Designing a minibinder against a bacterial cupin domain protein

The target is a bacterial protein of the cupin family, known for its β-barrel fold. The sequence used, which may be one domain of the protein, is: MPRLIQASARIEAAGEPPKVIDEFIGRVNSGTEALSIAKMISPQGWSEPGQTPEFDEYTVVLRGALHVESREATQIVSAGQAIITSAGEWVRYSTPDGETEYLAVCLPAFSPDTVHRDE

The site combines β-strands with neighbouring loops. The starting binder has 66 residues and meets it with two helices and a C-terminal tail: RETELQIARREYIAIFDRRAALNKQGVDPNSPEMQRVKREYQEAMNRWRRAAEAAGDLDSFPPGPH

This is the structural model for those sequences.
């Protein structure tokens, strides 16, 4: 029988307005380790430190635009587009142009132990 | 000497790992043990957020994937 996930694990990150994260599948909601699936809504002007994750990450932008900085360039992922970031790549994410809604799939599942954000 | 922000982040990671372990073990989501861990997870998240705010650096509170 398929397993229904009744609700996401929701996090509101600091800020005004806050970034909202909904993890549907992953370590702290479904107990899934093979991958995690989260939806984010990041406000205009949001950014975070760079990261060098141990996981591959697949991002689909549903609304707005996500800026993805790498060592080589910054790519803008607009609504209807997707980007793949591979384990071991340094990347920095931001939403300078406006509120952005996007899905992130981490393979294997996201963990704060494996994301390796810059200090 | 470890800062308040570093302590809060480390404590969040510890409770994240504890909650993940209970889920992996198949502990009942409605059990007292899981409810306690979910509460502690929210409290650790709130402490980490407040420490970042107090430091004047909200970028120091990046929970979850990007």
């Amino acid at each position: 029988m398929p397993r229904l996930i009744q609700a996401s694990a929701r996090i509101e990150a600091a800020g005004e307005p806050p970034k909202v994260i909904d993890e549907f599948i992953g370590r702290v909601n479904s107990g899934t380790e093979a991958l995690s699936i989260a939806k984010m809504i990041s406000p205009q002007g949001w950014s975070e430190p760079g990261q060098t994750p141990e996981f591959d990450e697949y991002t689909v932008v549903l609304r707005g635009a996500l800026h993805v900085e790498s060592r080589e360039a910054t790519q803008i992922v607009s609504a209807g587009q997707a980007i793949i970031t591979s384990a071991g790549e340094w990347v920095r994410y931001s939403t300078p142009d406006g509120e952005t809604e996007y899905l992130a799939v981490c393979l294997p599942a996201f963990s704060p132990d494996t994301v390796h954000r810059d200090e | 000497r470890e800062t308040e922000l570093q302590i809060a982040r480390r404590e969040y990671i510890a409770i994240f790992d504890r909650r993940a372990a209970l889920n992996k073990q198949g502990v009942d989501p409605n059990s007292p043990e899981m409810q306690r861990v979910k509460r502690e997870y929210q409290e650790a998240m709130n402490r980490w957020r407040r420490a970042a705010e107090a430091a004047g650096d909200l970028d120091s509170f990046p929970p979850g994937p990007h």

The binder's first helix lies against target loop residues R27, V28 and F110 to D113, while the second touches target I11 and A14. The tail runs past target R117 and ends among strand residues E57, T59, Y93 and Y102. All structures and outcomes here are computed predictions, unconfirmed by experiment. Each trial edits the binder and is compared with the baseline, the best design so far.

1. F16Y/S60A changes a helix residue resting on target R27, V28 and F110 to P112, and a tail residue with no lasting contact. With these edits, the predicted association seems to improve, and both enter the baseline. Binder Y16 hydrogen-bonds to the backbone of target F110, and binder D17 gains a salt bridge to target R27. Since A60 makes no steady contact either, the new hydroxyl is the likelier cause, though the edits are not separated.

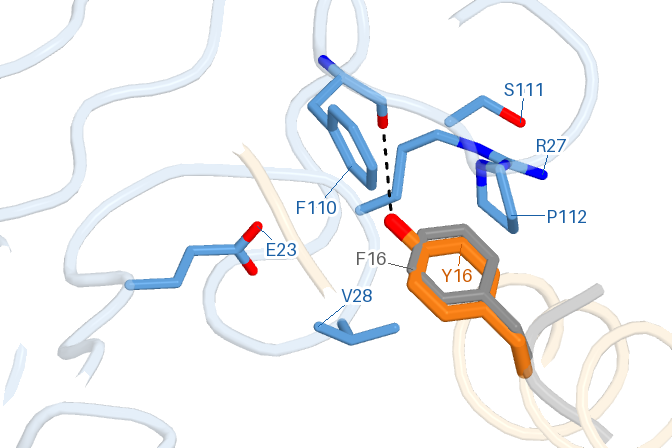
F16Y beside target R27, V28, F110 and P112, with the old side chain gray, the new one orange and target residues blue. Dashes in these pictures mark polar contacts in a single prediction; the description keeps to bonds found in a majority of the models.

2. G64M/H66K alters the tail, where G64 bonds through its backbone to target R117, and H66 hydrogen-bonds to target K19, E57, T59 and Y102. According to the structural model, the pair greatly decreases binding and is discarded. The variant cannot be placed reliably, so its contacts are unknown. Losing either glycine's flexibility or histidine's polar ring could be responsible.

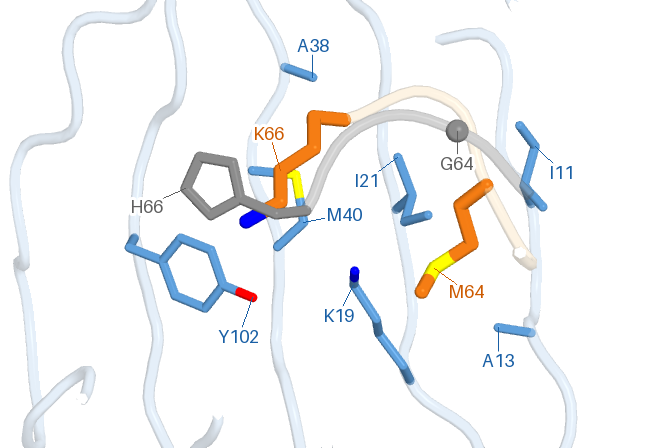
G64M/H66K laid onto the earlier design's pose, near target I11, K19, M40 and Y102.

3. P62E/P65K replaces two tail prolines, the first touching target R117 and the second target K19, I21 and F110. After these edits, the binder is expected to bind far more loosely, and the baseline stands. Contacts with target R117 and F110 survive, but binder H66 loses its hydrogen bonds to target T59 and Y102. One or both rigid prolines may help position the terminal residue.

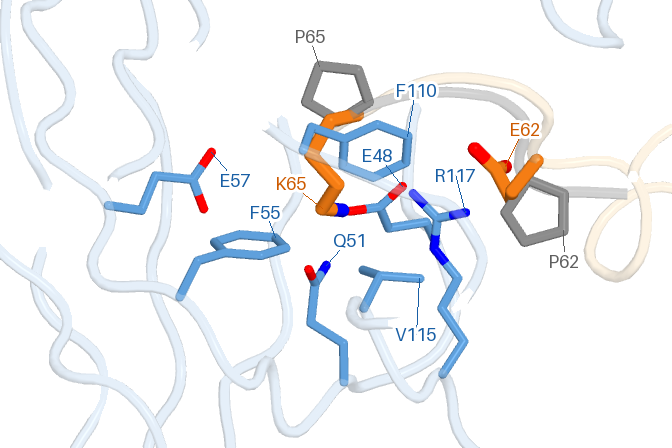
P62E/P65K with target E48, E57, F110 and R117.

4. R19V/A20V changes the first helix, where R19 touches target V28 and bonds to its backbone, and A20 rests on target R27. With this pair, the modelled association deteriorates sharply, so neither edit is kept. Both valines still touch those residues, but the backbone bond disappears, as does binder D17's salt bridge. Adjacent β-branched residues may also suit the helix poorly.

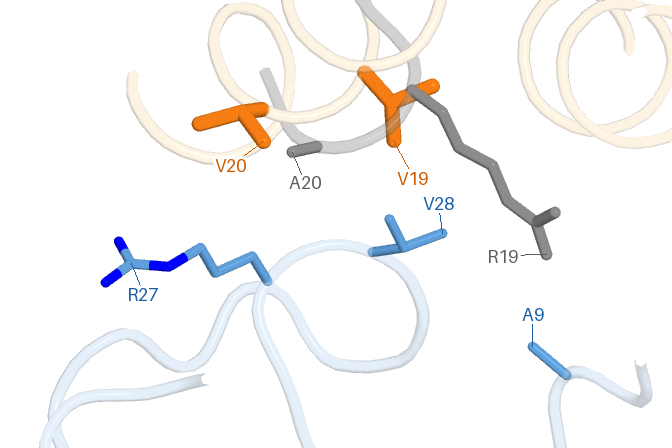
R19V/A20V with target A9, R27 and V28.

5. R9L replaces a helix arginine that only grazes target P112. According to the model, the edit decreases binding, and it is dropped. Leucine finds no steady partner, and the binder loses contacts with target R27, P49 and A13 while gaining others with E12 and E48. These scattered changes offer no clear explanation.

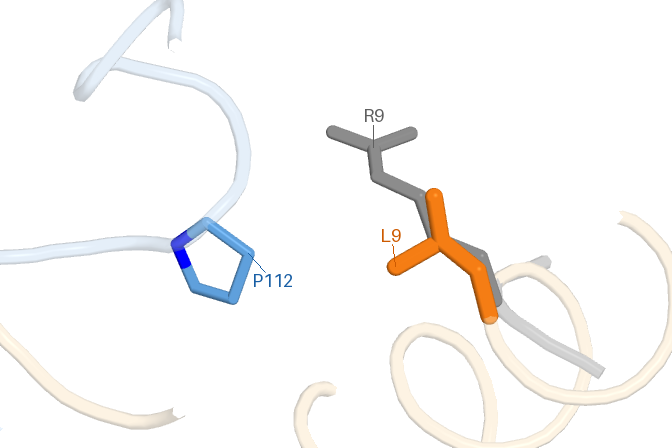
R9L with target P112.

6. N23F/P65N removes a helix asparagine bonded to the backbone of target R27 and V28, and the tail proline lying against target I21 and F110. After these edits, predicted binding is much looser, and the baseline is retained. No dependable arrangement of the complex emerges. Replacing P65 is a plausible cause, as in trial 3, but the bulky phenylalanine could also matter.

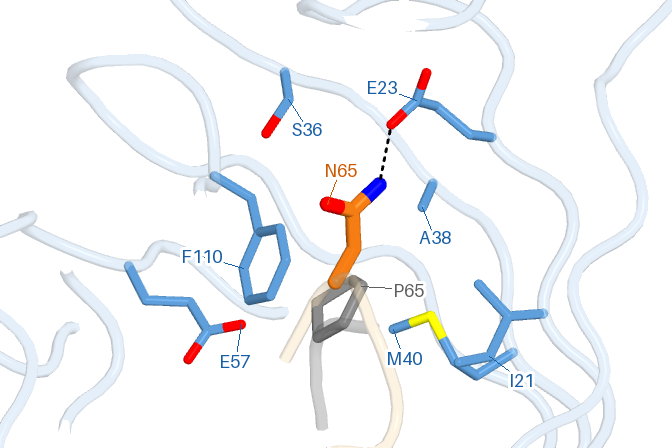
P65N with target I21, M40, E57 and F110.

7. P62Q changes the tail proline that touches target R117 and bonds to it through the backbone. With this edit, the computed association improves greatly, and Q62 joins the baseline. Glutamine keeps both interactions and reaches target E48, while binder F61 gains a backbone-to-backbone hydrogen bond with target A14. The longer side chain and freer backbone probably let the tail settle more closely.

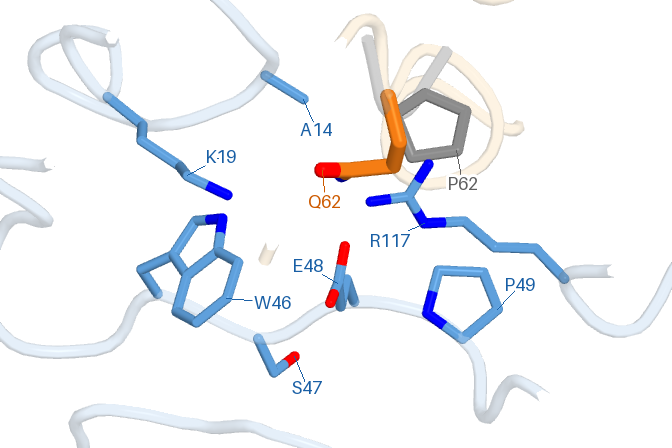
P62Q with target A14, W46, E48 and R117.

8. Y12F removes the hydroxyl from a helix residue lying on target P112. According to the model, binding is essentially unaffected, and Y12 stays. Phenylalanine makes the same contact, suggesting that the ring is sufficient here. Binder H66 loses its hydrogen bond to target E57 without evident cost.

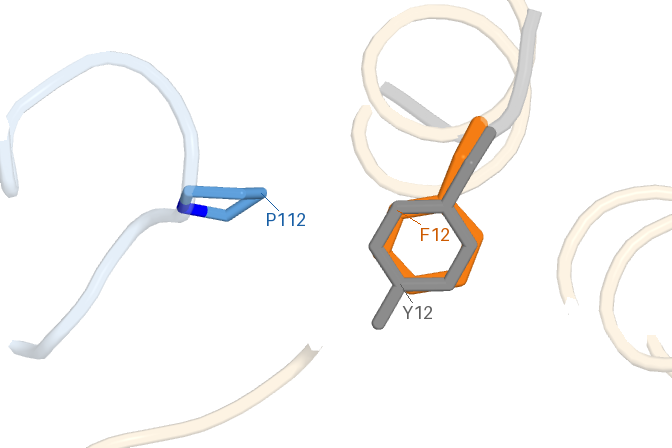
Y12F with target P112.

9. R19V, now alone, replaces the arginine bonded to the backbone of target V28. After this edit, the binder is predicted to bind more loosely, so R19 remains. Valine touches V28 but cannot supply that bond, and binder D17 and F61 lose their polar links to target R27 and A14. These losses may explain the decline, and perhaps part of that in trial 4.

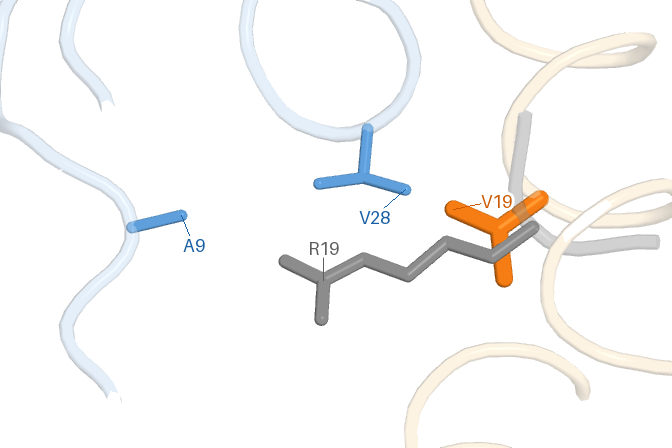
R19V with target A9 and V28.

10. A20G removes the methyl group resting on target R27. With this edit, the predicted association seems to deteriorate, and alanine is kept. Glycine only brushes target R27 and G31, and binder D17 and N23 lose their bonds to R27, although the second helix gains contacts with target E12. Poorer packing and a more flexible helix are both plausible reasons.

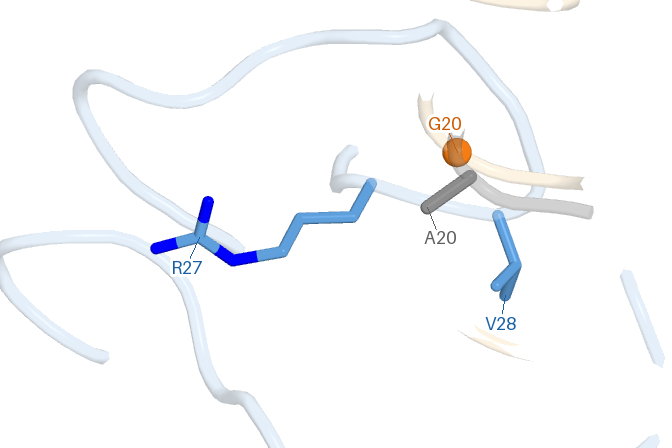
A20G with target R27 and V28.

11. D17N/N23I changes two helix residues: D17 pairs with target R27 but lies near the like-charged D113, and N23 bonds to the backbone of target R27 and V28. According to the structural model, the pair increases binding, and both edits are carried forward. Binder N17 hydrogen-bonds to target D113, while I23 lies against target V28, on which binder R19 no longer rests. Relief of charge repulsion, nonpolar packing or both may outweigh the lost polar bonds.

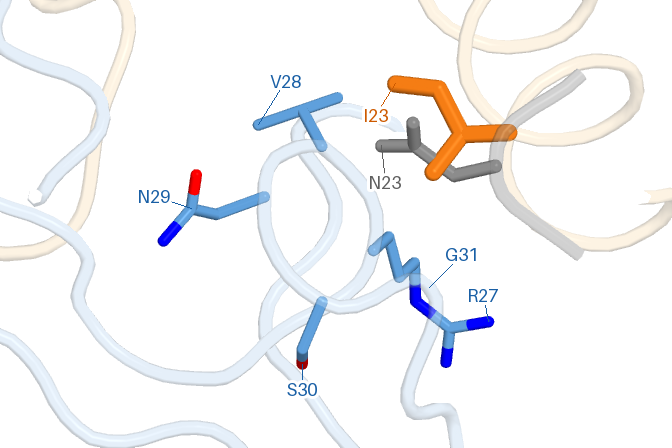
N23I with the target loop from R27 to G31.

12. E4P places proline early in the first helix, at a position without lasting target contact. After this edit, the binder is expected to bind much as before, and the baseline is unchanged. Proline likewise has no steady partner, and is probably tolerated because it lies near the start of the helix.

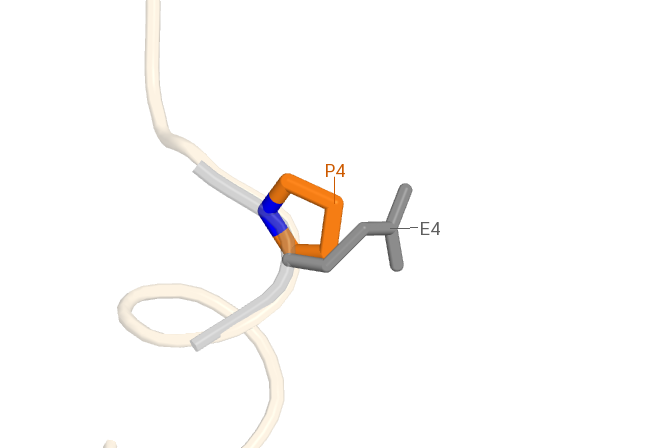
E4P, with no target residue close enough to be drawn.

13. Y16F/Q62A removes the hydroxyl bonded to target F110 and shortens the tail residue touching target W46, E48 and R117. With these edits, the modelled association weakens, and neither is adopted. Binder F16 keeps its packing without the hydrogen bond, A62 holds only target R117, and binder F61 loses its backbone bond to target A14. Either edit could contribute, and removing proline at position 62 seems insufficient by itself to secure that bond.

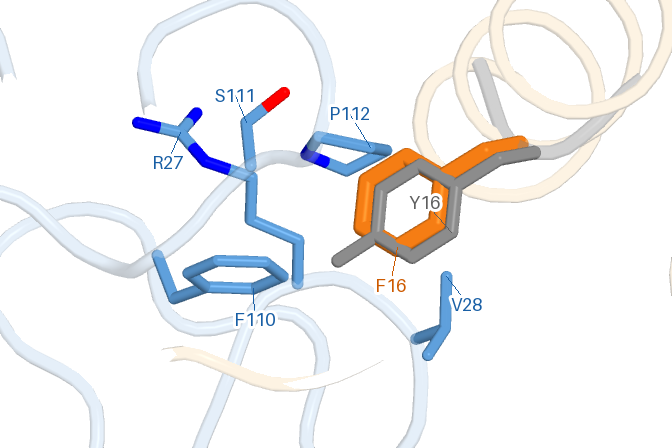
Y16F with target R27, V28, F110, S111 and P112.

14. Y16L/H66R replaces the tyrosine spanning target R27, V28 and F110 to P112, and the histidine lodged among target E57, T59, Y93 and Y102. According to the model, the pair decreases binding severely and is rejected. The binder shifts, with L16 touching only target R27 and V28, and R66 forming salt bridges to target E48 and E57. The new charge pairs apparently cannot make up for the fit of one or both rings.

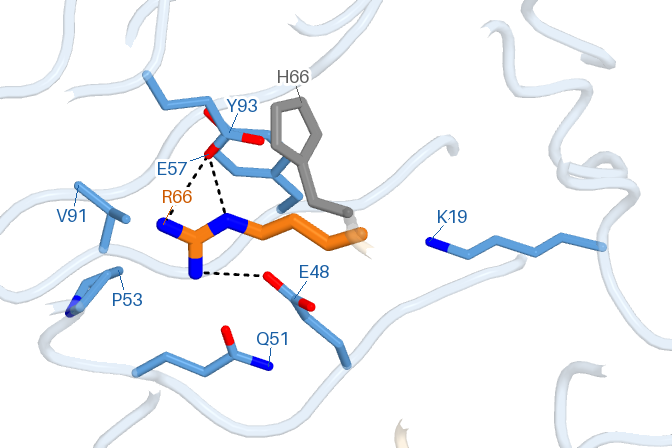
H66R with target K19, E48, Q51, E57 and Y93.

15. Y12F recurs on the current baseline, where the tyrosine still lies on target P112. After the edit, predicted binding is about the same, and Y12 is again retained. The ring contact persists, although binder L58 leaves target A14. The hydroxyl again appears dispensable.

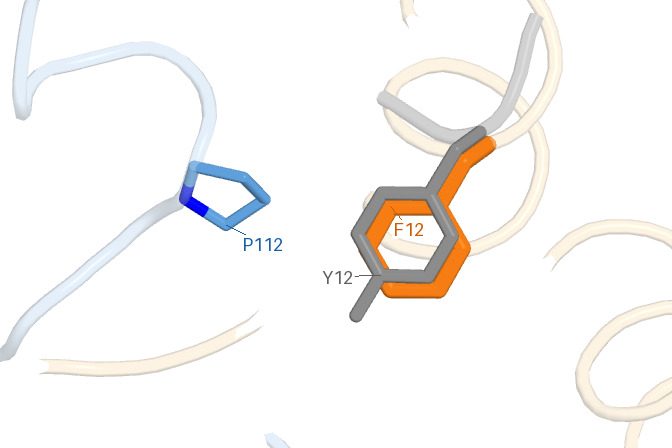
Y12F beside target P112.

16. I13F/Y16F alters the helix isoleucine touching target P112 and D113, and the tyrosine bonded to target F110. With these edits, the computed association seems to deteriorate, and the baseline stands. Both phenylalanines keep the earlier packing partners, but hydrogen bonds to target F110, E119 and A14 are lost. The missing hydroxyl would fit trials 1 and 13, although extra bulk at position 13 may contribute.

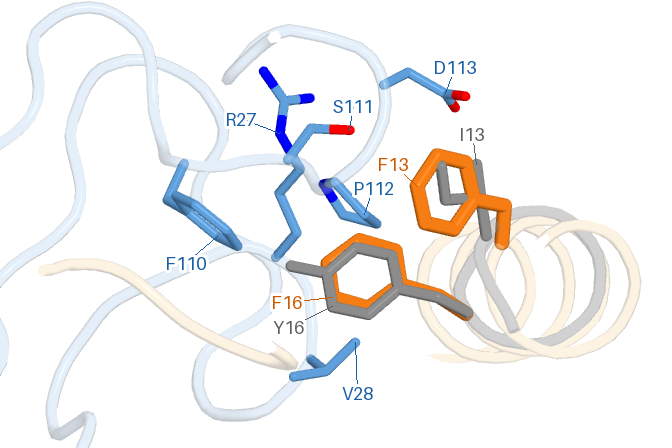
I13F/Y16F with target R27, V28, F110, P112 and D113.

The best design overall comes from trial 11 and carries F16Y/D17N/N23I/S60A/P62Q. It is predicted to bind far better than the starting design, with a confidently modelled interface. Its sequence is: RETELQIARREYIAIYNRRAALIKQGVDPNSPEMQRVKREYQEAMNRWRRAAEAAGDLDAFQPGPH

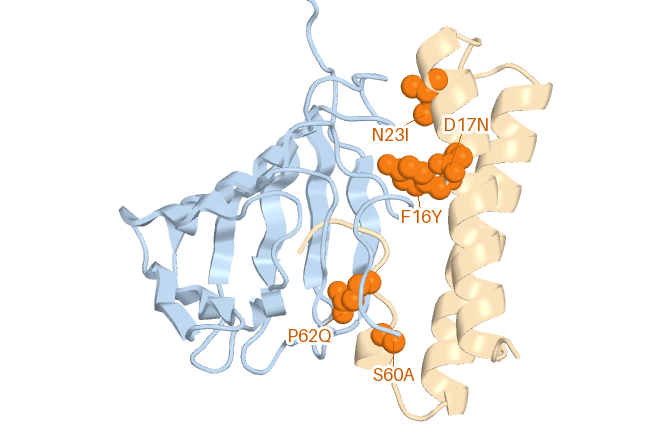
The final complex, with the target pale blue, the binder pale orange and side chains that differ from the start as orange spheres.

Along the binder's first helix, the predictions favor an aromatic ring at position 12 against target P112, with tyrosine and phenylalanine serving about equally. At position 16 they lean toward tyrosine, which spans two target loops and bonds to the backbone of F110, although no trial changes it alone. Neutral N17 beside target D113 and nonpolar I23 on target V28 are favored as a pair. Alanine is preferred to glycine at position 20. Arginine is preferred to leucine at 9, where it finally pairs with target E119, and to valine at 19, although R19 makes no steady contact in the final complex.

In the tail, the predictions most clearly favor glutamine at position 62, against target W46, E48 and R117. They also support keeping binder G64, P65 and H66, which carry the chain onto the target's strands and place a polar ring among E57, T59, Y93 and Y102. Every variant that alters these three residues fares far worse, though always with a second edit present. Such replacements are best avoided, even when they offer new salt bridges.